Scientist: The target is phosphoribosylpyrophosphate synthetase from Psychroflexus: MDTQTLSQKIEELKQKGYLVNYSVKDNRIVNQDEKIELKIDDLIIDDFFRFEGMSNPSDTSILYAINTENGKKGTLVEGYGVNSSISKALAEKIK

The starting nanobody, numbered sequentially, is: EVQLVESGGGVVQPGGSLRLSCVASRISSDGPSMAWYRQTPGNQRDWLATILSSGYTNYADSVKGRFTVSRDNAKNTVYLQMNSLRPEDTALYYCRDNLDDYWGQGTLVTVSS

In silico complex, binder last:
Amino acid sequence: MDTQTLSQKIEELKQKGYLVNYSVKDNRIVNQDEKIELKIDDLIIDDFFRFEGMSNPSDTSILYAINTENGKKGTLVEGYGVNSSISKALAEKIK
Amino acid sequence: EVQLVESGGGVVQPGGSLRLSCVASRISSDGPSMAWYRQTPGNQRDWLATILSSGYTNYADSVKGRFTVSRDNAKNTVYLQMNSLRPEDTALYYCRDNLDDYWGQGTLVTVSS
């Protein structure tokens, strides 16, 4: 059996049209050049994937496949230990 | 290639209920992430509900507590149970395979006295 790496899954999602690289910066969800900002209430999570660290299982990353009502699909990676208001709000959308 | 077929639409009075079905043909799947959208004339499609590949569900605020998404993987079917329907729920309802970006043709729901 093979489990995809985080990078492999990101590339797969890019091939499926999830092209924007979103990140959390200064408690905001923004794209790479910060010209697109998402409000947590306006985003739609199309799916998510968990990846555990090879050396330390507590080093977990969550990859979100993000959609919006305006159709700018992308990815967002959250690492272990991220405990911002944004991370908590994202967790609420997948429970 | 996947084809998605919605059914279960119709005319119902306000306060009534309908259950929509979305059947995926020809692809054996263990529950891909699926969503329901609706569209009124002259407007963009509005997201309503998603059932993730994990089985978790999420809803737009406008339908929370009234609509429930569920699935039966043995039948390759996703359902939308719509309760307490209102005239503003009148729309063409679509299902979507989220990651592969396939859409059905839609099923019409009319909520009218």

Colleague: Every structure and binding effect described here is computed rather than measured.

Scientist: The binder's Tyr56, in CDR2, rests against the target's Phe48, Ile94 and Lys95. Briefly: Y56D and predicted binding?

Colleague: Impairs it. Asp56 touches only Ile94. The binder's Leu52 and Ser53 gain contacts with target Asp47, but apparently nothing makes up for the lost ring.

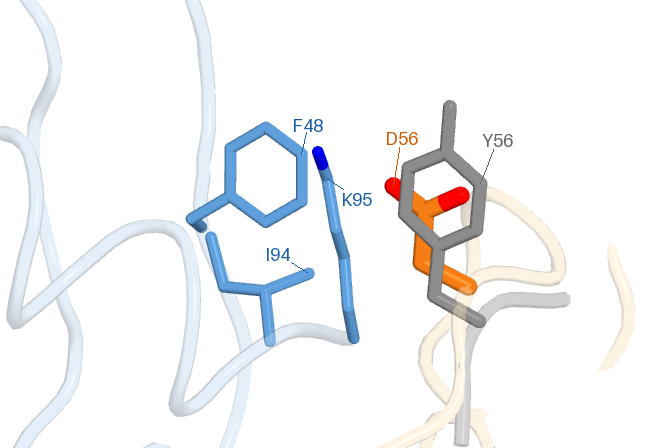
Y56D beside Phe48, Ile94 and Lys95, with the old side chain gray, the new one orange and target residues blue. The close-ups each come from a single predicted structure, whose polar contacts are dashed; the text follows the consensus of the predictions, so the two can differ.

Scientist: Ser53, also in CDR2, hydrogen-bonds to the target's Asp47. Tell me plainly whether S53Y helps or harms predicted binding.

Colleague: Harms, badly. The mutant has no reliable docked position. Tyrosine is probably too large to put its hydroxyl where serine's sits.

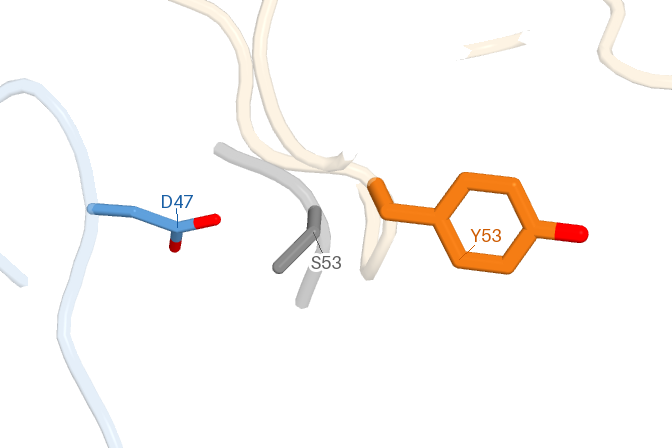
S53Y near target Asp47, laid onto the earlier design's pose.

Scientist: Y56R/N98Y replaces Tyr56 again, along with CDR3's Asn98, which lies against target Asp46 and hydrogen-bonds through its backbone to target Tyr18. Is the binder predicted to become less sticky?

Colleague: Yes, much less, and its placement becomes uncertain. Either substitution could be responsible.

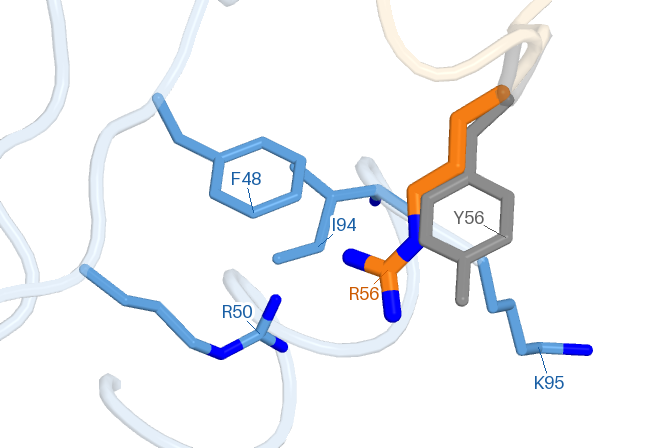
Y56R near target Phe48, Arg50, Ile94 and Lys95, laid onto the earlier design's pose.

Scientist: Asp101 in CDR3 forms a salt bridge with the target's Lys73. What does D101N do to computed binding?

Colleague: Impairs it. Asn101 makes no lasting contact with the target. It has nearly aspartate's shape, so the missing charge is the likely cause.

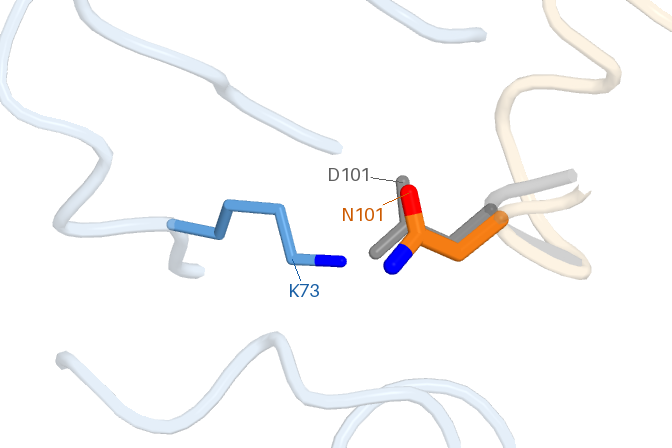
D101N beside target Lys73.

Scientist: Back to Ser53 and its hydrogen bond with target Asp47. Is S53G expected to help or harm?

Colleague: Harm. Gly53 has no stable contact, and the binder's Leu99 and Asp101 lose target Leu13 and Lys73, respectively. There are gains, from Ser33 and Leu52 to target Asp47 and from Tyr56 to target Lys93, but serine's small hydroxyl seems to seat the binder better.

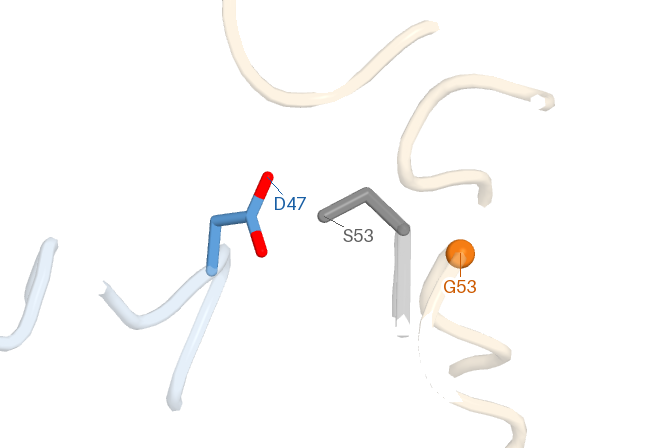
S53G beside target Asp47.

Scientist: CDR2's Ser54 touches target Phe48, and CDR3's Asp100 pairs with target Lys16. With S54A/D100I, does the binder become less sticky in the model?

Colleague: Yes, far less, with no dependable pose. Isoleucine cannot form that salt bridge, which may matter, but the two effects can't be separated.

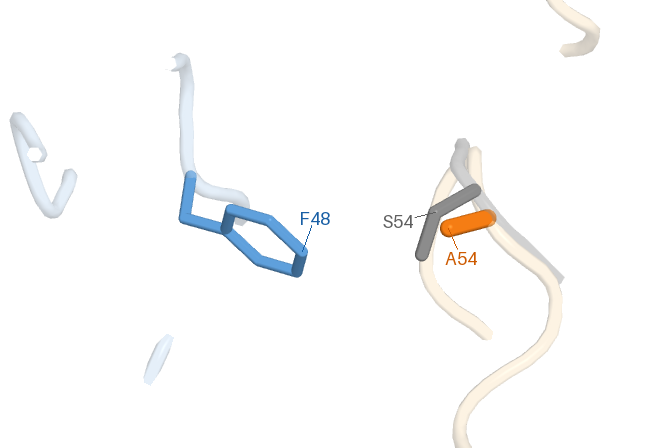
S54A beside target Phe48.

Scientist: Arg96 in CDR3 forms a salt bridge with target Asp46, while sitting near the like charge of target Lys73. Briefly: R96I and predicted binding?

Colleague: Impairs it severely, and no convincing complex emerges. Pairing with Asp46 probably outweighs any repulsion from Lys73, and isoleucine has neither the charge nor the reach.

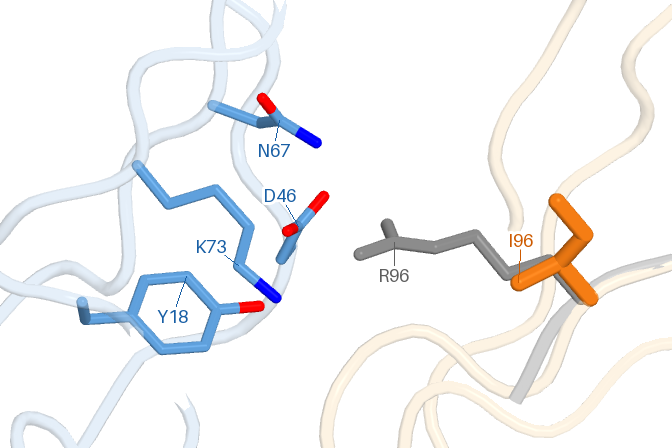
R96I with target Tyr18, Asp46, Asn67 and Lys73.

Scientist: Asn58 in CDR2 hydrogen-bonds to the backbone of target Lys93, and Asp101 pairs with target Lys73. Plainly, does N58D/D101E help or harm computed binding?

Colleague: Harms it greatly, leaving the docking unresolved. Aspartate lacks asparagine's hydrogen-bond donor, and glutamate moves the charge farther out. Either might be the trouble.

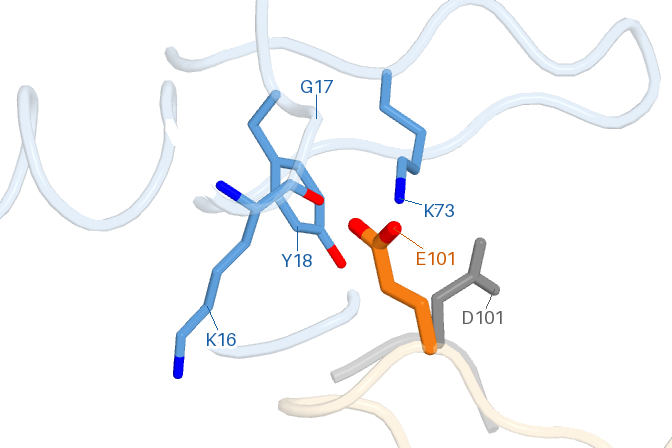
D101E near target Lys16, Gly17, Tyr18 and Lys73, laid onto the earlier design's pose.

Scientist: The current lead is still the starting design, with Tyr56 on target Phe48, Ile94 and Lys95. If you can, tell me: does Y56N make it less sticky?

Colleague: No, it is predicted to become stickier, and this mutant becomes the current lead. Asn56 lies against Ile94 and Lys95 and hydrogen-bonds to their backbone. So the ring is dispensable. Asparagine can donate hydrogen bonds where the similarly sized aspartate cannot, which may explain their opposite results.

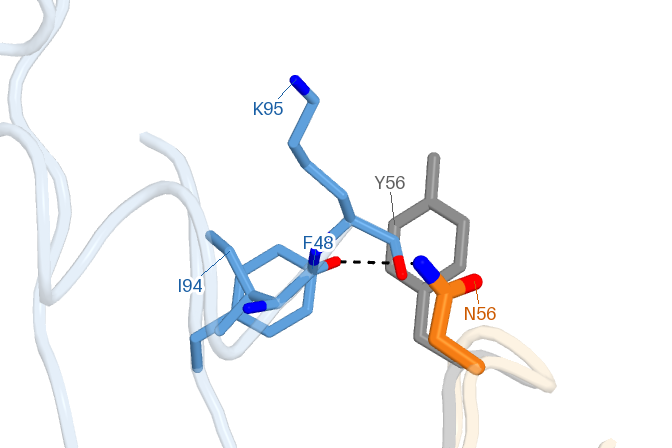
Y56N with target Phe48, Ile94 and Lys95.

Scientist: Pro32 in CDR1 has no lasting target contact, while Ser54 touches target Phe48. What does P32K/S54E do to modelled binding?

Colleague: Improves it, so both substitutions join Y56N in the current lead. Lys32 makes no stable contact either, and Glu54 still rests on Phe48. The contacts don't explain the gain, and neither substitution can be credited alone.

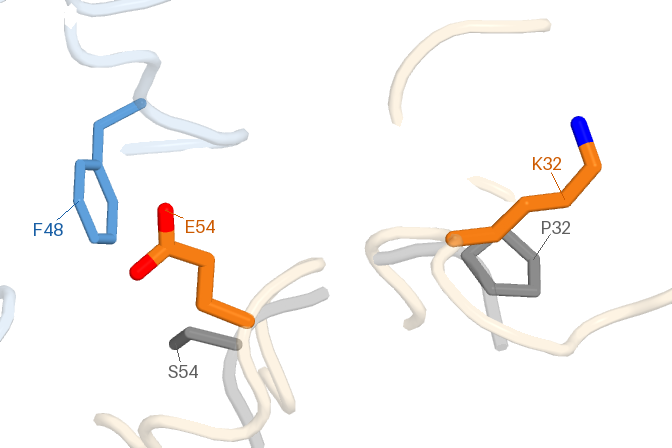
P32K/S54E, with target Phe48.

Scientist: Now N98Y by itself, where Asn98 meets target Tyr18 and Asp46. Is it predicted to help or harm?

Colleague: Harm, and heavily. The binder no longer has a credible pose. The ring is probably too bulky for this spot, which could also account for the result with Y56R/N98Y.

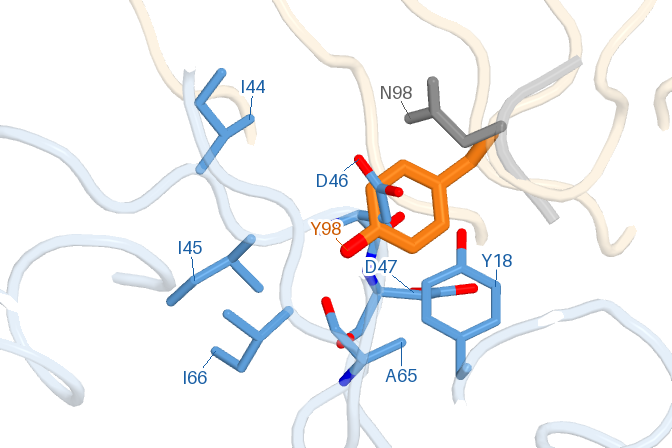
N98Y near target Tyr18, Ile44 to Asp47, Ala65 and Ile66, laid onto the earlier design's pose.

Scientist: Thr50 in CDR2 only grazes target Ile45. With T50I, is the binder expected to be less sticky?

Colleague: Yes, less sticky. Ile50 presses against target Asp46. A greasy side chain may be a poor neighbor for the acid that pairs with the binder's Arg96.

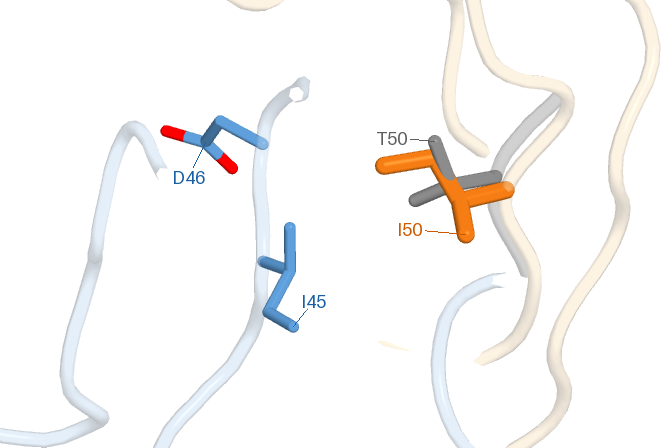
T50I beside target Ile45 and Asp46.

Scientist: Asp100 has its salt bridge to target Lys16. Briefly: D100E and predicted binding?

Colleague: Essentially no effect, so the current lead keeps aspartate. Glu100 preserves the bridge and also lies along Lys16. That flexible lysine can apparently accommodate either acid.

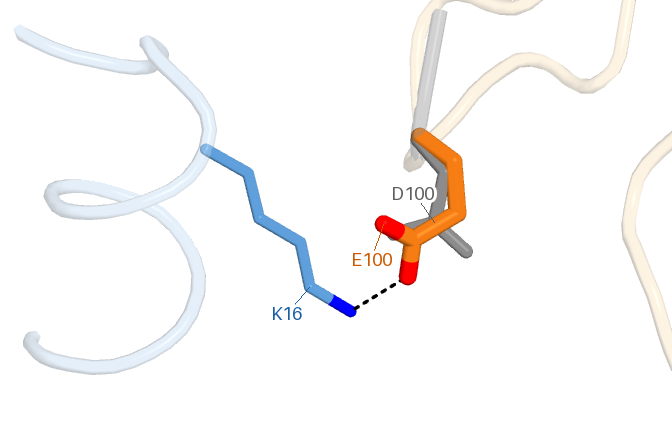
D100E beside target Lys16.

Scientist: Thr57 in CDR2 just brushes target Lys93 and Lys95. Does T57V help or harm in the model?

Colleague: Neither, really, and it isn't kept. Val57 holds no target contact, and the binder's Asn56 stops packing against target Ile94. Threonine's hydroxyl seems to contribute little here.

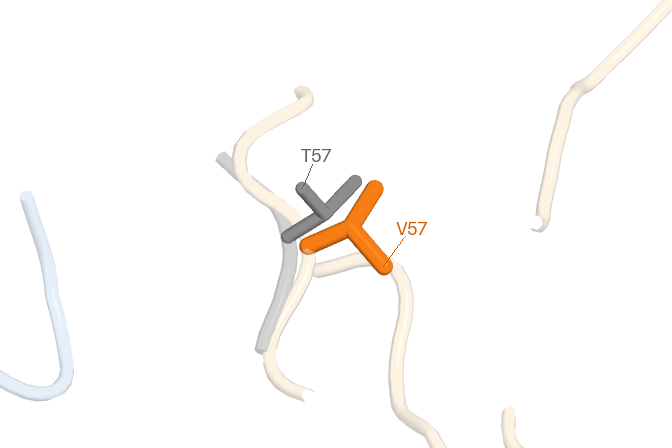
T57V, with no target residue close enough to be drawn.

Scientist: CDR1's Ser33 hydrogen-bonds to the backbone of target Asp46 and touches Asp47, while Asp100 pairs with target Lys16. Does S33Y/D100N lower the predicted stickiness?

Colleague: Yes, sharply, and the binder can't be placed reliably. Tyrosine may crowd the target's strand, and asparagine gives up the charge facing Lys16. Their shares are unknown.

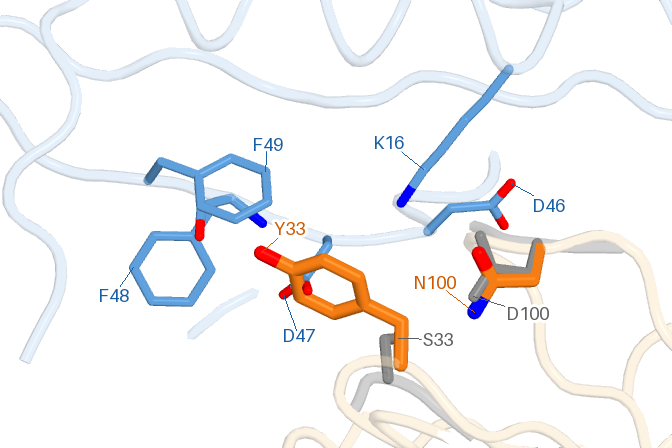
S33Y/D100N near target Lys16 and Asp46 to Phe49, laid onto the earlier design's pose.

Scientist: Leu52 in CDR2 sits against target Phe48 and Ile94. What about L52F and computed binding?

Colleague: Improves it, and this mutant is now the current lead. Phe52 keeps both partners and extends across target Ile45, Asp46 and Asp47. The binder's Asn56 loses its packing on Ile94, but the broader ring probably fills the space between the target's strand and helix better.

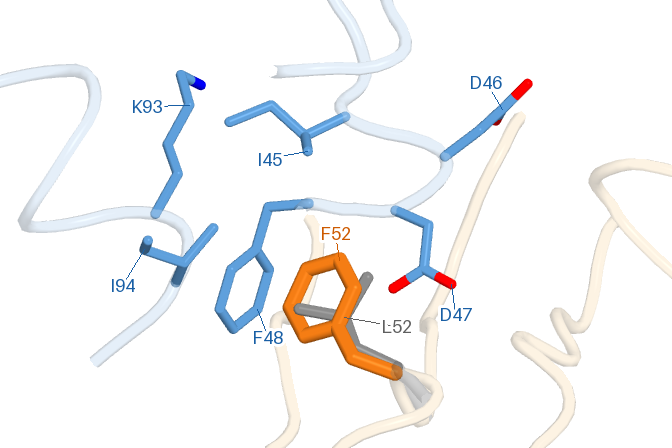
L52F with target Ile45 to Phe48, Lys93 and Ile94.

Scientist: Glu54 rests on target Phe48. Tell me plainly whether E54R helps or harms predicted binding.

Colleague: Neither, really, so glutamate stays. Arg54 also rests on Phe48, though near the like charge of target Arg50. Charge seems to matter little at this position.

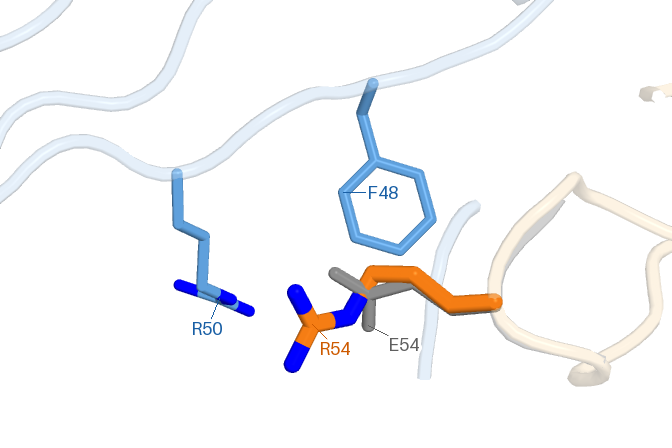
E54R beside target Phe48 and Arg50.

Scientist: Which design comes out best overall?

Colleague: The one carrying P32K/L52F/S54E/Y56N, which is predicted to bind far better than the start and has a confidently modelled interface: EVQLVESGGGVVQPGGSLRLSCVASRISSDGKSMAWYRQTPGNQRDWLATIFSEGNTNYADSVKGRFTVSRDNAKNTVYLQMNSLRPEDTALYYCRDNLDDYWGQGTLVTVSS

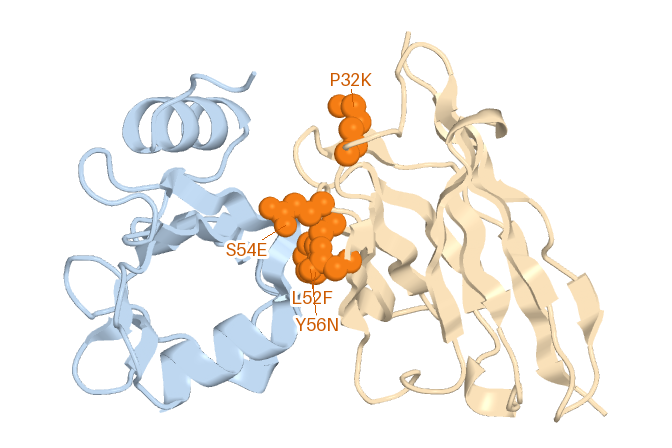
The final complex, with the target pale blue, the binder pale orange and side chains that differ from the start as orange spheres.

Scientist: So what does this target want from a binder?

Colleague: The predictions favor a close fit along the target's strand from Ile44 to Phe49. On the binder, that means phenylalanine at 52 over target Phe48 and Ile94, and compact polar residues at 33, 53 and 98 to hydrogen-bond with target Asp46 and Asp47. Asparagines at 56 and 58 engage the backbone of target Ile94 and Lys93. Framework Trp47 covers target Ile44, and Leu99 nestles against target Leu13, Tyr18, Asp47 and Phe49, though neither binder residue is varied here.

They also favor complementary charges in CDR3: Arg96 for target Asp46, and either acid at 100 for target Lys16. Aspartate beats asparagine at 101, although its bridge to target Lys73 is absent from the final model. Positions 54 and 57 look tolerant.

They disfavor tyrosine at 53 or 98, glycine at 53, isoleucine at 50 or 96, and aspartate at 56. Tyrosine at 33, aspartate at 58 and neutral residues at 100 are also suspect, but appear only alongside other substitutions.